Our target was a DnaD domain-containing protein from Erysipelotrichales. The site on it combined an exposed strand with neighbouring helices and loops, and we approached it with a 93-residue minibinder.

Here is the target's sequence: MICYHKEDVEDLRKHEGQYYMPNALFDTMQYKLIRLEVKWAYVACLNVLLQGPSYDKEGRAFIKDDHPQVIEILKDLAHKKVDQEKIAGYLLEMEDNGLIERVGRDIYLKKICNVF

And here is the starting binder: SMFIVSAKEFKRLLYLYKKHDGDSEDGKKLVLSLIVVYQVRDYVKNKESDKRMKAMYIFNAKRYIEFLKGQEDEDSKEVLEELKEALKKLENN

Predicted structure:
């Protein structure tokens, strides 16, 4: 699984108060068909991950699917009222598009890269 | 590779997405236009030298400038001026 590890998080956190935006998410055909709303959900989750990650035994960074900041950000993305179904829908759509991997209640964000 | 935006800039992207229905063709183009502004600023600030990225940003900036010229709302007018300035700085980089 190509995801963020402890080393990656430590390197990225040096940019306090900022949001990382993967270029390939917006610039490549691989991700072109992903709805912009889902791309926002990924970027928002990346911000939460960088602020307060948990680590598994292999040093892979993850966040819980019920993390208060994840819930708050996904509610903020929605145009209308957000219930549990809508939040679950964002997670499912990110997973279906290969942006995250879920292991139980743990969310692992996959690194966004070009396939050369 | 990634580009970096401030929290204020991220909120502005989300604001425009919501206000202009970012799932619509025109709303999406407005939001993507602002993304190009931030990508170019990051490229110039970091003194990037990747010629393929530069060419791609010039191409995208020019086509979104033409789109924005056709829009009447104040948000599109603001982003148009920002994108023109970003393109100017990029071409001088």
């Amino acid at each position: 699984m190509i995801c963020y590890h402890k080393e990656d998080v430590e390197d990225l956190r040096k940019h306090e108060g900022q949001y990382y935006m993967p270029n390939a998410l917006f610039d490549t055909m691989q991700y072109k068909l992903i709805r912009l709303e889902v791309k926002w959900a990924y970027v928002a989750c990346l911000n939460v991950l960088l602020q307060g990650p948990s680590y598994d035994k292999e040093g892979r960074a993850f966040i819980k699917d019920d993390h208060p900041q994840v819930i708050e950000i996904l509610k903020d993305l929605a145009h209308k009222k957000v219930d549990q179904e809508k939040i679950a829908g964002y997670l499912l759509e990110m997973e279906d598009n290969g942006l995250i991997e879920r292991v139980g209640r743990d969310i692992y964000l996959k690194k966004i890269c070009n396939v050369f | 590779s990634m580009f970096i935006v401030s929290a204020k800039e991220f909120k502005r992207l989300l604001y425009l997405y919501k206000k202009h229905d970012g799932d619509s063709e025109d709303g999406k183009k407005l939001v993507l236009s602002l993304i190009v502004v931030y990508q170019v600023r990051d490229y110039v600030k970091n003194k990037e030298s990747d010629k393929r990225m530069k060419a791609m940003y010039i191409f995208n900036a020019k086509r979104y400038i033409e789109f924005l010229k056709g829009q009447e709302d104040e948000d599109s007018k603001e982003v148009l001026e920002e994108l023109k300035e970003a393109l100017k700085k990029l071409e001088n980089n």

Structures and outcomes alike came from computer prediction, not from measurement.

In the starting model, the binder's first strand paired with the target's strand through backbone hydrogen bonds to Tyr19 and Met21. Its first two helices gathered around the target's Trp40, with polar contacts to the target's Asn23, Asp27, Glu37 and Asp76 nearby. We compared each mutant with the current lead, meaning the best design so far, beginning with this one.

## Mutant 1: Q39R

Predicted binding to the target, given Q39R, dropped. Gln39, in the binder's second helix, had hydrogen-bonded to the target's Asn23 and Asp27. Arginine kept the bond to Asn23 and formed a salt bridge with Asp27, but the binder's Tyr57 lost its own bond to Asn23. Perhaps the longer side chain disturbed this polar cluster more than the charge pairing repaid.

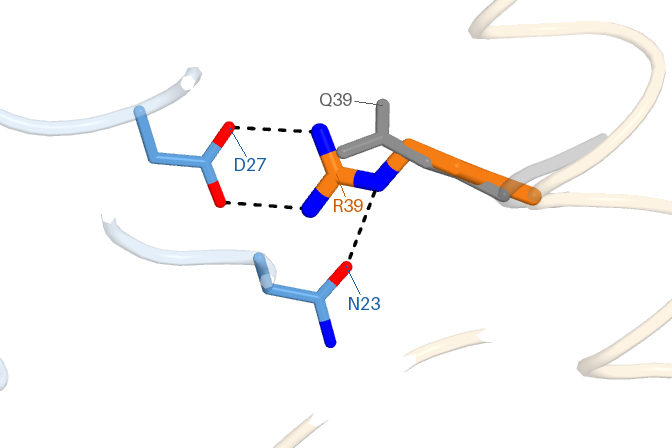
Q39R is shown beside the target's Asn23 and Asp27, with the old side chain gray, the new one orange and target residues blue. Only one of the repeated predictions is pictured each time, with dashes for its possible hydrogen bonds; the text counts only contacts that most of the models share.

## Mutant 2: F3R and L32Q

F3R with L32Q greatly weakened predicted affinity. Phe3, on the binder's strand, had rested against the target's Met21, Asn23 and Phe26, while Leu32, in its second helix, had no consistent partner. The mutant could not be placed reliably on the target, so we had no new contacts to interpret and could blame neither substitution alone.

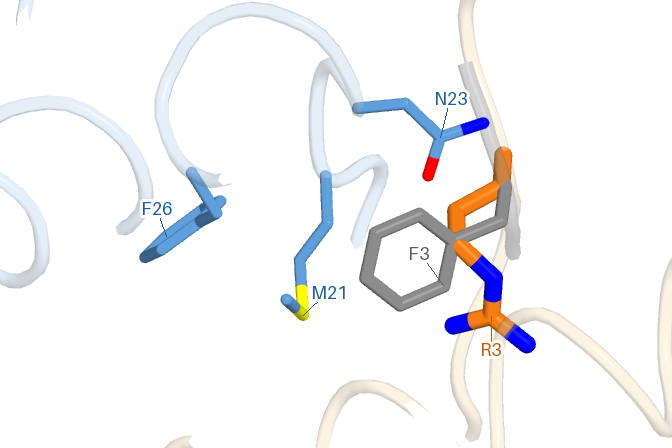
F3R is shown with the target's Met21, Asn23 and Phe26.

## Mutant 3: F3V and K18M

For modelled binding, F3V with K18M was detrimental. Valine kept the backbone bond and contact with the target's Met21 but fell short of Asn23 and Phe26. In the binder's first helix, methionine stayed against the target's His79 while giving up lysine's salt bridge and hydrogen bond to Asp76. Either change might have contributed.

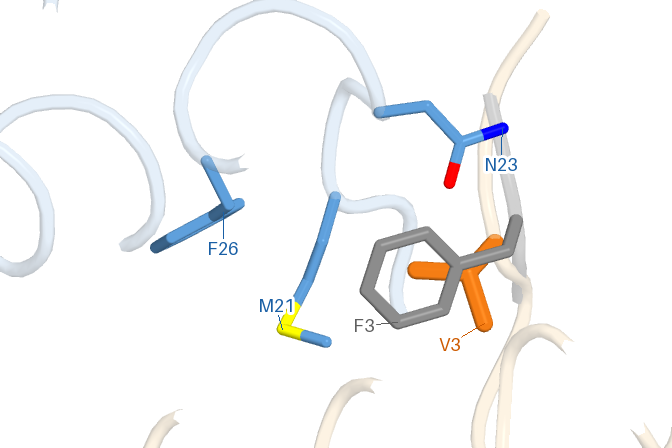
F3V appears beside the target's Met21, Asn23 and Phe26.

## Mutant 4: F10S

With F10S applied, binding was predicted to be reduced. From the binder's first helix, Phe10 had reached the target's Tyr19, Met21, Trp40 and Val43; serine reached only Tyr19. A small polar side chain probably left this hydrophobic patch, between the target's strand and helix, poorly covered.

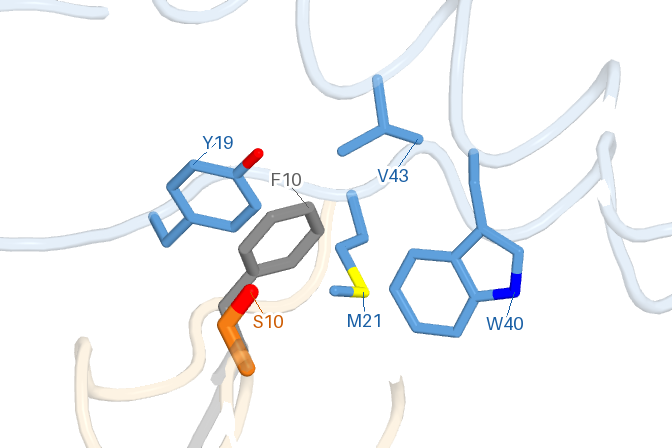
F10S is shown among the target's Tyr19, Met21, Trp40 and Val43.

## Mutant 5: F3S

The takeaway for F3S was that computed binding held steady. Serine gave up the ring's nonpolar contacts, but it retained the backbone bond to the target's Met21 and added hydrogen bonds to Asn23. The binder's Leu13 also came against Met21. Those gains may have offset the missing ring, and the current lead stayed as it was.

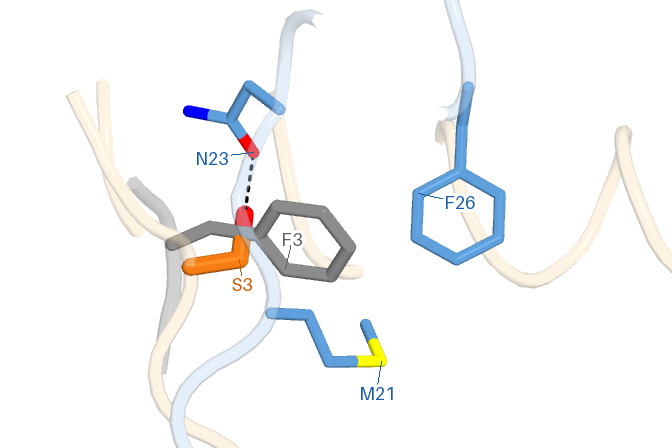
F3S is drawn with the target's Met21, Asn23 and Phe26.

## Mutant 6: V5F

Given V5F, predicted binding fell sharply. Val5, on the binder's strand, had bonded to the backbone of the target's Tyr19 and touched Met21. Phenylalanine did both and leaned on Tyr19 too, but the binder's Phe10 lost contact with the target's Met21 and Val43. The extra bulk seemed to crowd a neighbour out of place.

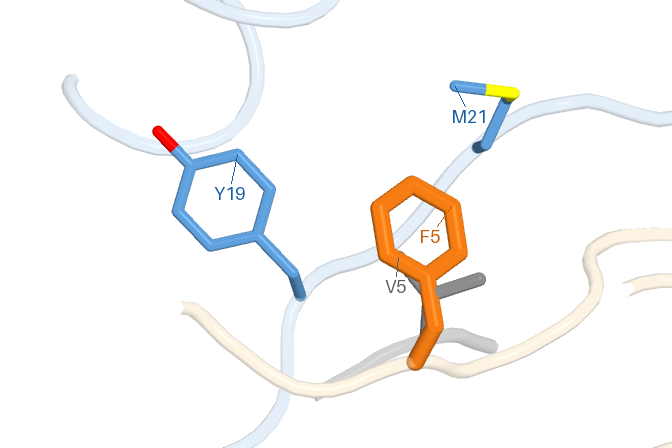
V5F is shown next to the target's Tyr19 and Met21.

## Mutant 7: I4N and S6H

I4N with S6H left expected affinity about where it was. On the binder's strand, asparagine kept isoleucine's contact with the target's Tyr20 but lost Gln18. In the following loop, Ser6 had only grazed the target's Gly17 and Tyr19, whereas histidine lay against Gln18. One substitution may have covered for the other; neither was kept.

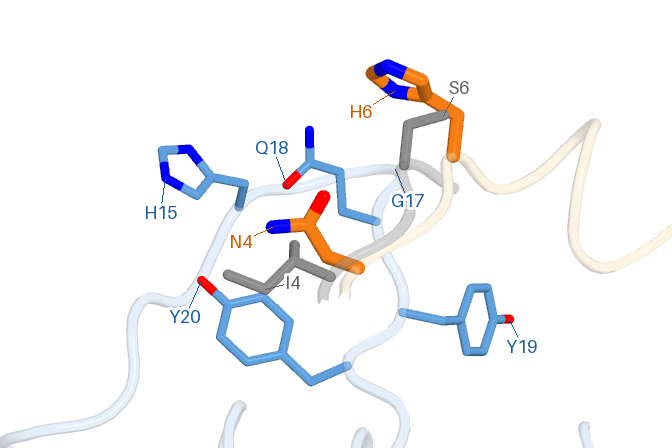
I4N and S6H appear with the target's His15, Gly17, Gln18, Tyr19 and Tyr20.

## Mutant 8: S1N

For predicted binding, S1N was neutral. The binder's first residue lost serine's additional hydrogen bond to the target's Asn23, while the bond between their backbones survived. Elsewhere, the binder's Asp23 gained a salt bridge with the target's Arg35. The serine hydroxyl appeared dispensable.

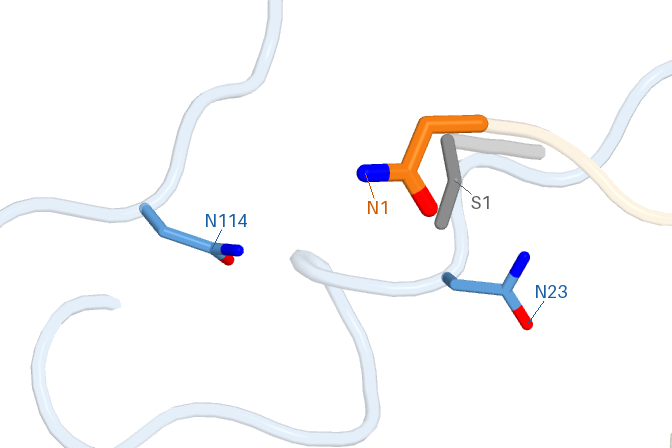
S1N is shown with the target's Asn23 and Asn114.

## Mutant 9: M2S

With M2S applied, modelled binding was maintained. Met2, on the binder's strand, had lain across the target's Tyr4, Tyr20, Met21 and Pro22, and serine merely brushed that area. The binder's Ala7 also lost the target's Tyr19. These losses did not explain the result, a reminder that a well-connected side chain need not be essential.

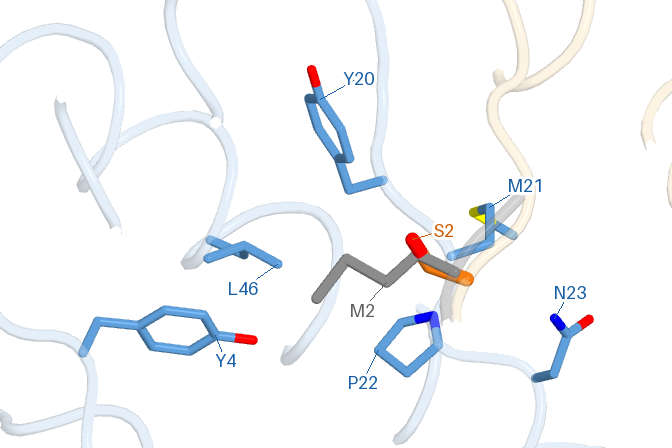
M2S is drawn near the target's Tyr4, Tyr20, Met21 and Pro22.

## Mutant 10: S1Q

For S1Q, the prediction was that binding held steady. Glutamine preserved the main-chain pairing with the target's Asn23, and a further bond involving backbone replaced serine's other hydrogen bond. As with asparagine, this suggested that the binder's first position worked chiefly through its backbone.

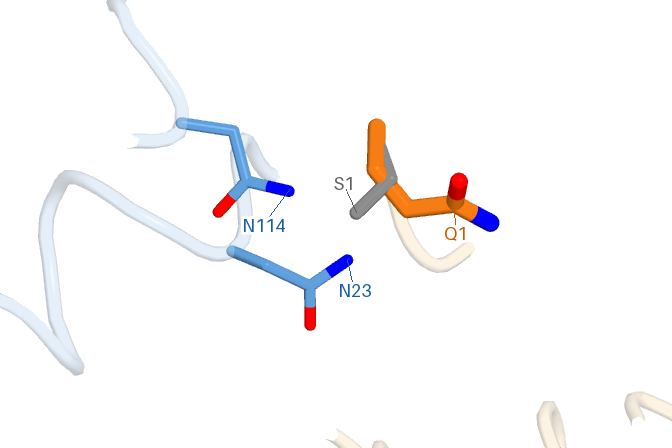
S1Q appears beside the target's Asn23 and Asn114.

## Mutant 11: F3N and K18R

Given F3N and K18R, computed binding stayed level. The binder's Asn3 held on to the target's Met21 but lost Asn23 and Phe26. Arginine, like lysine, bonded to the backbone of the target's Asp76 and touched His79, though without the salt bridge. Nearby nonpolar contacts also shifted, but apparently neither the ring nor that bridge was indispensable.

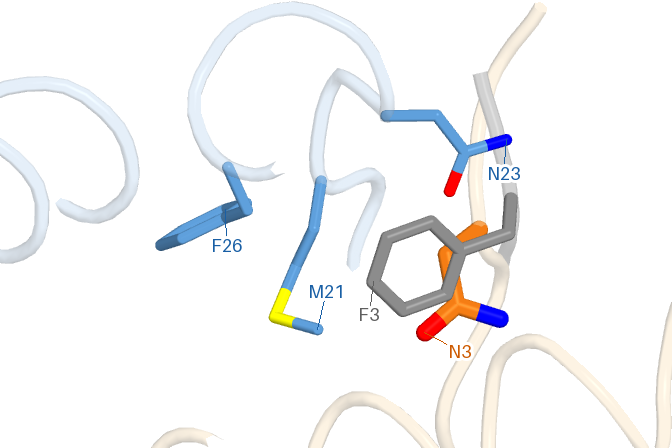
F3N is shown with the target's Met21, Asn23 and Phe26.

## Mutant 12: F3E and I35M

F3E with I35M severely weakened predicted affinity. The binder's Phe3 and its second-helix Ile35 had both touched the target's Phe26, with Ile35 also meeting Trp40. No trustworthy bound arrangement emerged for the mutant. A charge beside the target's nonpolar Met21 and Phe26 may have been costly, as it may have been with arginine, but each came with a second substitution.

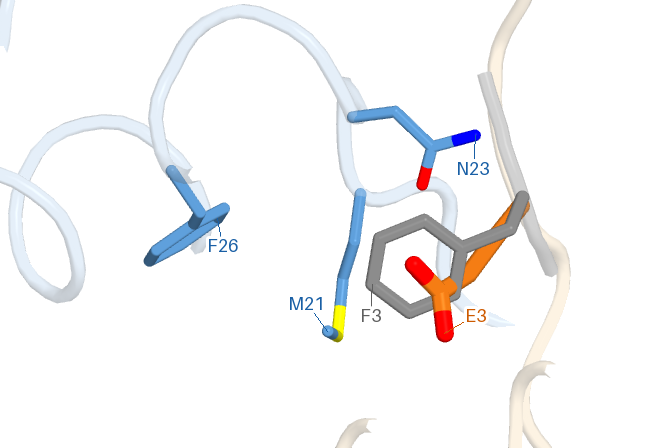
F3E is drawn beside the target's Met21, Asn23 and Phe26.

## Mutant 13: I35Y

For expected binding, I35Y was detrimental. Isoleucine had spanned the target's Phe26 and Trp40; tyrosine kept Phe26 but traded Trp40 for Met21. A compact, branched side chain probably suited the space between those aromatic rings better.

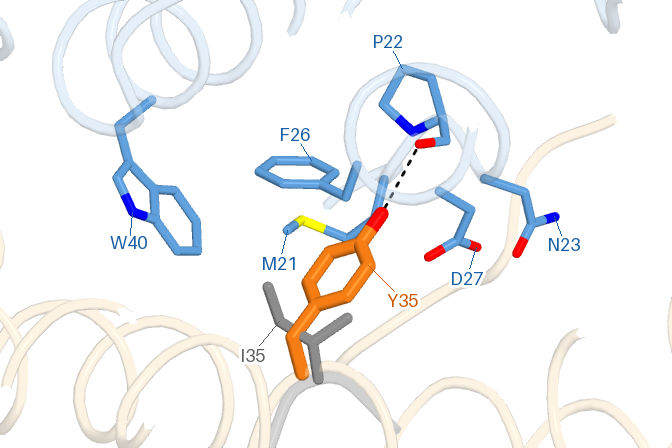
I35Y is shown among target residues including Met21, Phe26 and Trp40.

## Mutant 14: F3Q

With F3Q applied, modelled binding was reduced. Glutamine kept the backbone bond to the target's Met21 but none of the ring's side-chain contacts with Met21, Asn23 or Phe26. Serine had found new hydrogen bonds and asparagine had still nestled against Met21, so glutamine may simply have offered too little in return.

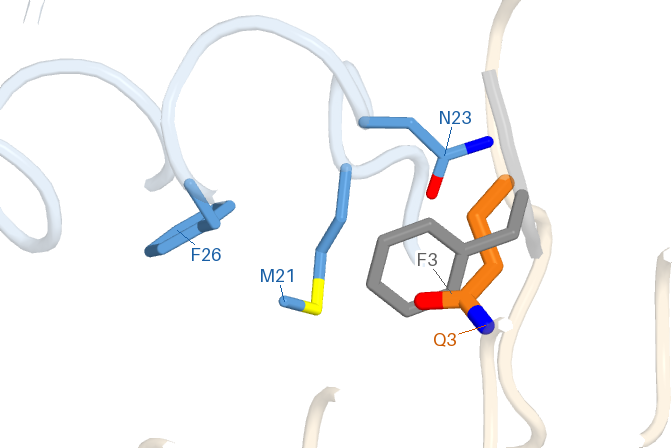
F3Q appears with the target's Met21, Asn23 and Phe26.

## Mutant 15: F3Y

The takeaway for F3Y was that predicted binding deteriorated. Tyrosine stayed against the target's Met21 and Asn23 but lost Phe26. That loss alone could not explain the outcome, since serine and asparagine had shed the same contact harmlessly. Possibly the hydroxyl made the ring awkward to accommodate. The starting design remained the current lead.

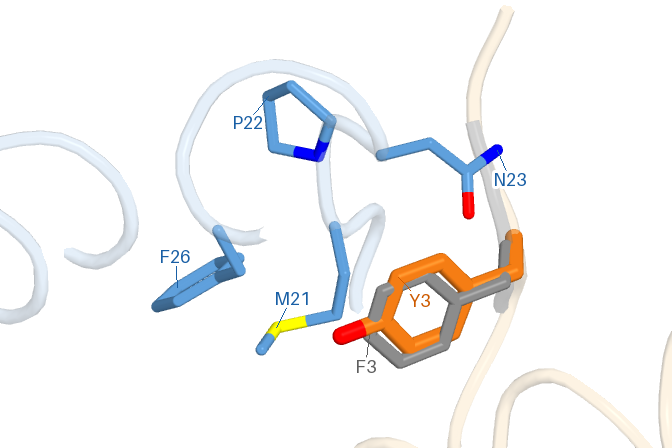
F3Y is shown beside the target's Met21, Pro22, Asn23 and Phe26.

## Mutant 16: L32Y

Given L32Y, predicted binding rose. Leucine, in the binder's second helix, had made no lasting contact with the target. Tyrosine reached the target's Phe26 and Leu36 and hydrogen-bonded to Lys39, although the binder's Tyr17 slipped away from the target's His79. A ring with a polar tip plausibly suited a nonpolar patch bordered by lysine. This mutant became the current lead.

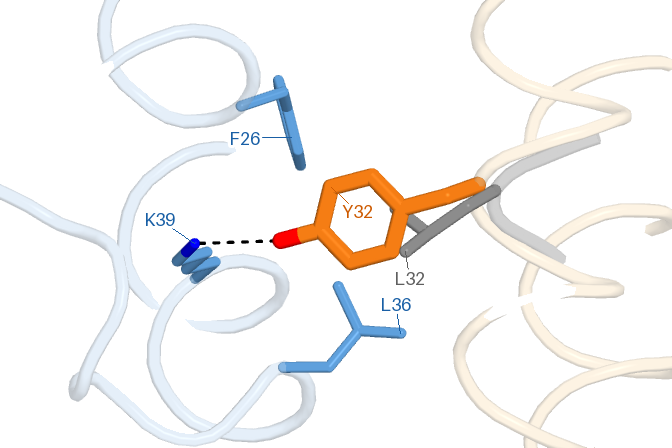
L32Y is drawn with the target's Phe26, Leu36 and Lys39.

## Mutant 17: K18L

K18L, added on top of L32Y, left computed affinity essentially unchanged. In the current lead, the binder's Lys18 had bonded to the backbone of the target's Asp76 and touched Leu77 and His79. Leucine retained only His79, while the binder's Ala7 gained a backbone bond to the target's Gly17. Position 18 appeared tolerant, and the lysine stayed.

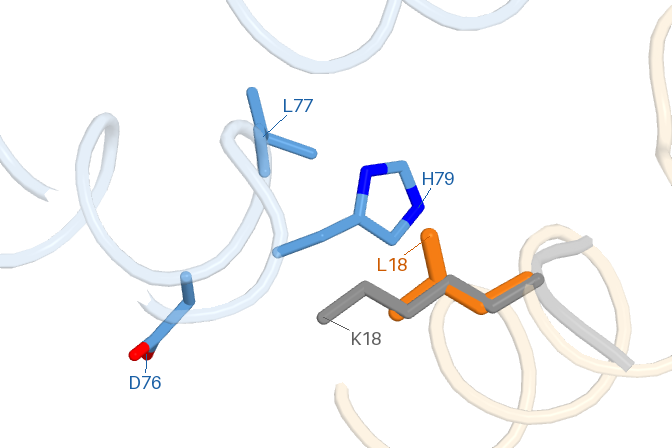
K18L appears beside the target's Asp76, Leu77 and His79.

## Mutant 18: L13F and E48I

For modelled binding, L13F with E48I was beneficial. In the binder's first helix, Leu13 had touched the target's Trp40, and phenylalanine reached Met21 as well, although the binder's Phe3 and Phe10 lost some contacts. Position 48, in a binder loop, had no stable target contact before or after. The larger ring offered a plausible explanation, but neither substitution was tested alone. Both joined L32Y in the current lead.

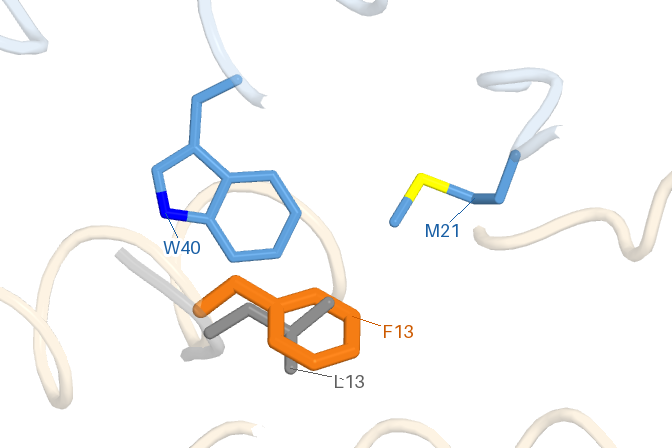
L13F is shown with the target's Met21 and Trp40.

## Mutant 19: Y17H

With Y17H applied, binding was predicted to be enhanced. Tyr17, in the binder's first helix, had touched the target's Leu36, Glu37 and His79 and hydrogen-bonded to Glu37. Histidine gave up that bond and His79, stayed against Leu36 and Glu37, and both touched and hydrogen-bonded to Trp40. The binder's Lys18 also regained its salt bridge with the target's Asp76, and its Phe3 returned to the target's Phe26. The smaller polar ring probably fitted better beside Trp40, and it was carried forward.

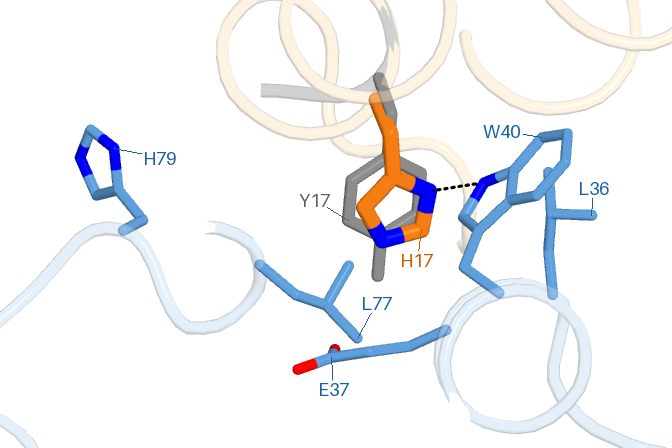
Y17H is drawn among the target's Leu36, Glu37, Trp40, Leu77 and His79.

## What the predictions favored

The best design overall carried L13F, Y17H, L32Y and E48I. It was predicted to bind far better than the start, with a confidently modelled interface.

Here is its sequence: SMFIVSAKEFKRFLYLHKKHDGDSEDGKKLVYSLIVVYQVRDYVKNKISDKRMKAMYIFNAKRYIEFLKGQEDEDSKEVLEELKEALKKLENN

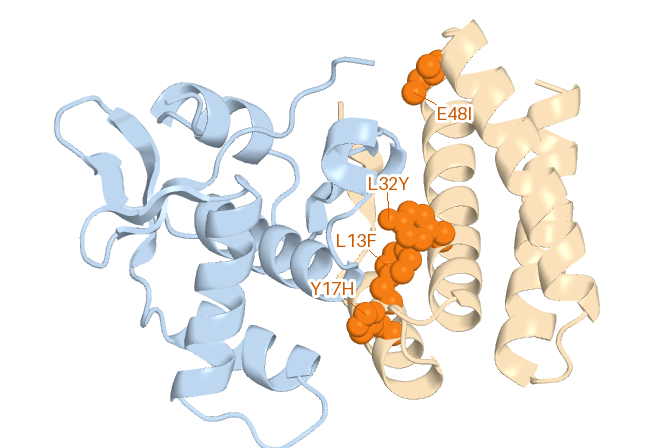
The whole final complex is shown with the target pale blue, the binder pale orange and the side chains that differ from the start as orange spheres.

So what did this target want? The predictions favored a binder whose opening residues paired, backbone to backbone, with the target's Tyr19, Met21 and Asn23, and whose helices covered the nonpolar surface around the target's Met21, Phe26 and Trp40. On the binder, that meant a small valine at 5, phenylalanine at 10 and a branched isoleucine at 35. Phenylalanine at 13 belonged to that cluster too, though it was only tested alongside E48I. Nearby, the predictions favored rings that could also hydrogen-bond: histidine at 17 for the target's Trp40, and tyrosine at 32 for its Lys39. Glutamine at 39 suited the target's Asn23 and Asp27.

Binder positions 1, 2, 4, 6 and 18 appeared more forgiving. Position 3 followed no simple size rule, accepting phenylalanine, serine or, in a double mutant, asparagine, but not glutamine or tyrosine. The predictions argued against bulky rings at 5 and 35, serine at 10 and arginine at 39, and, more tentatively, against a charge at 3.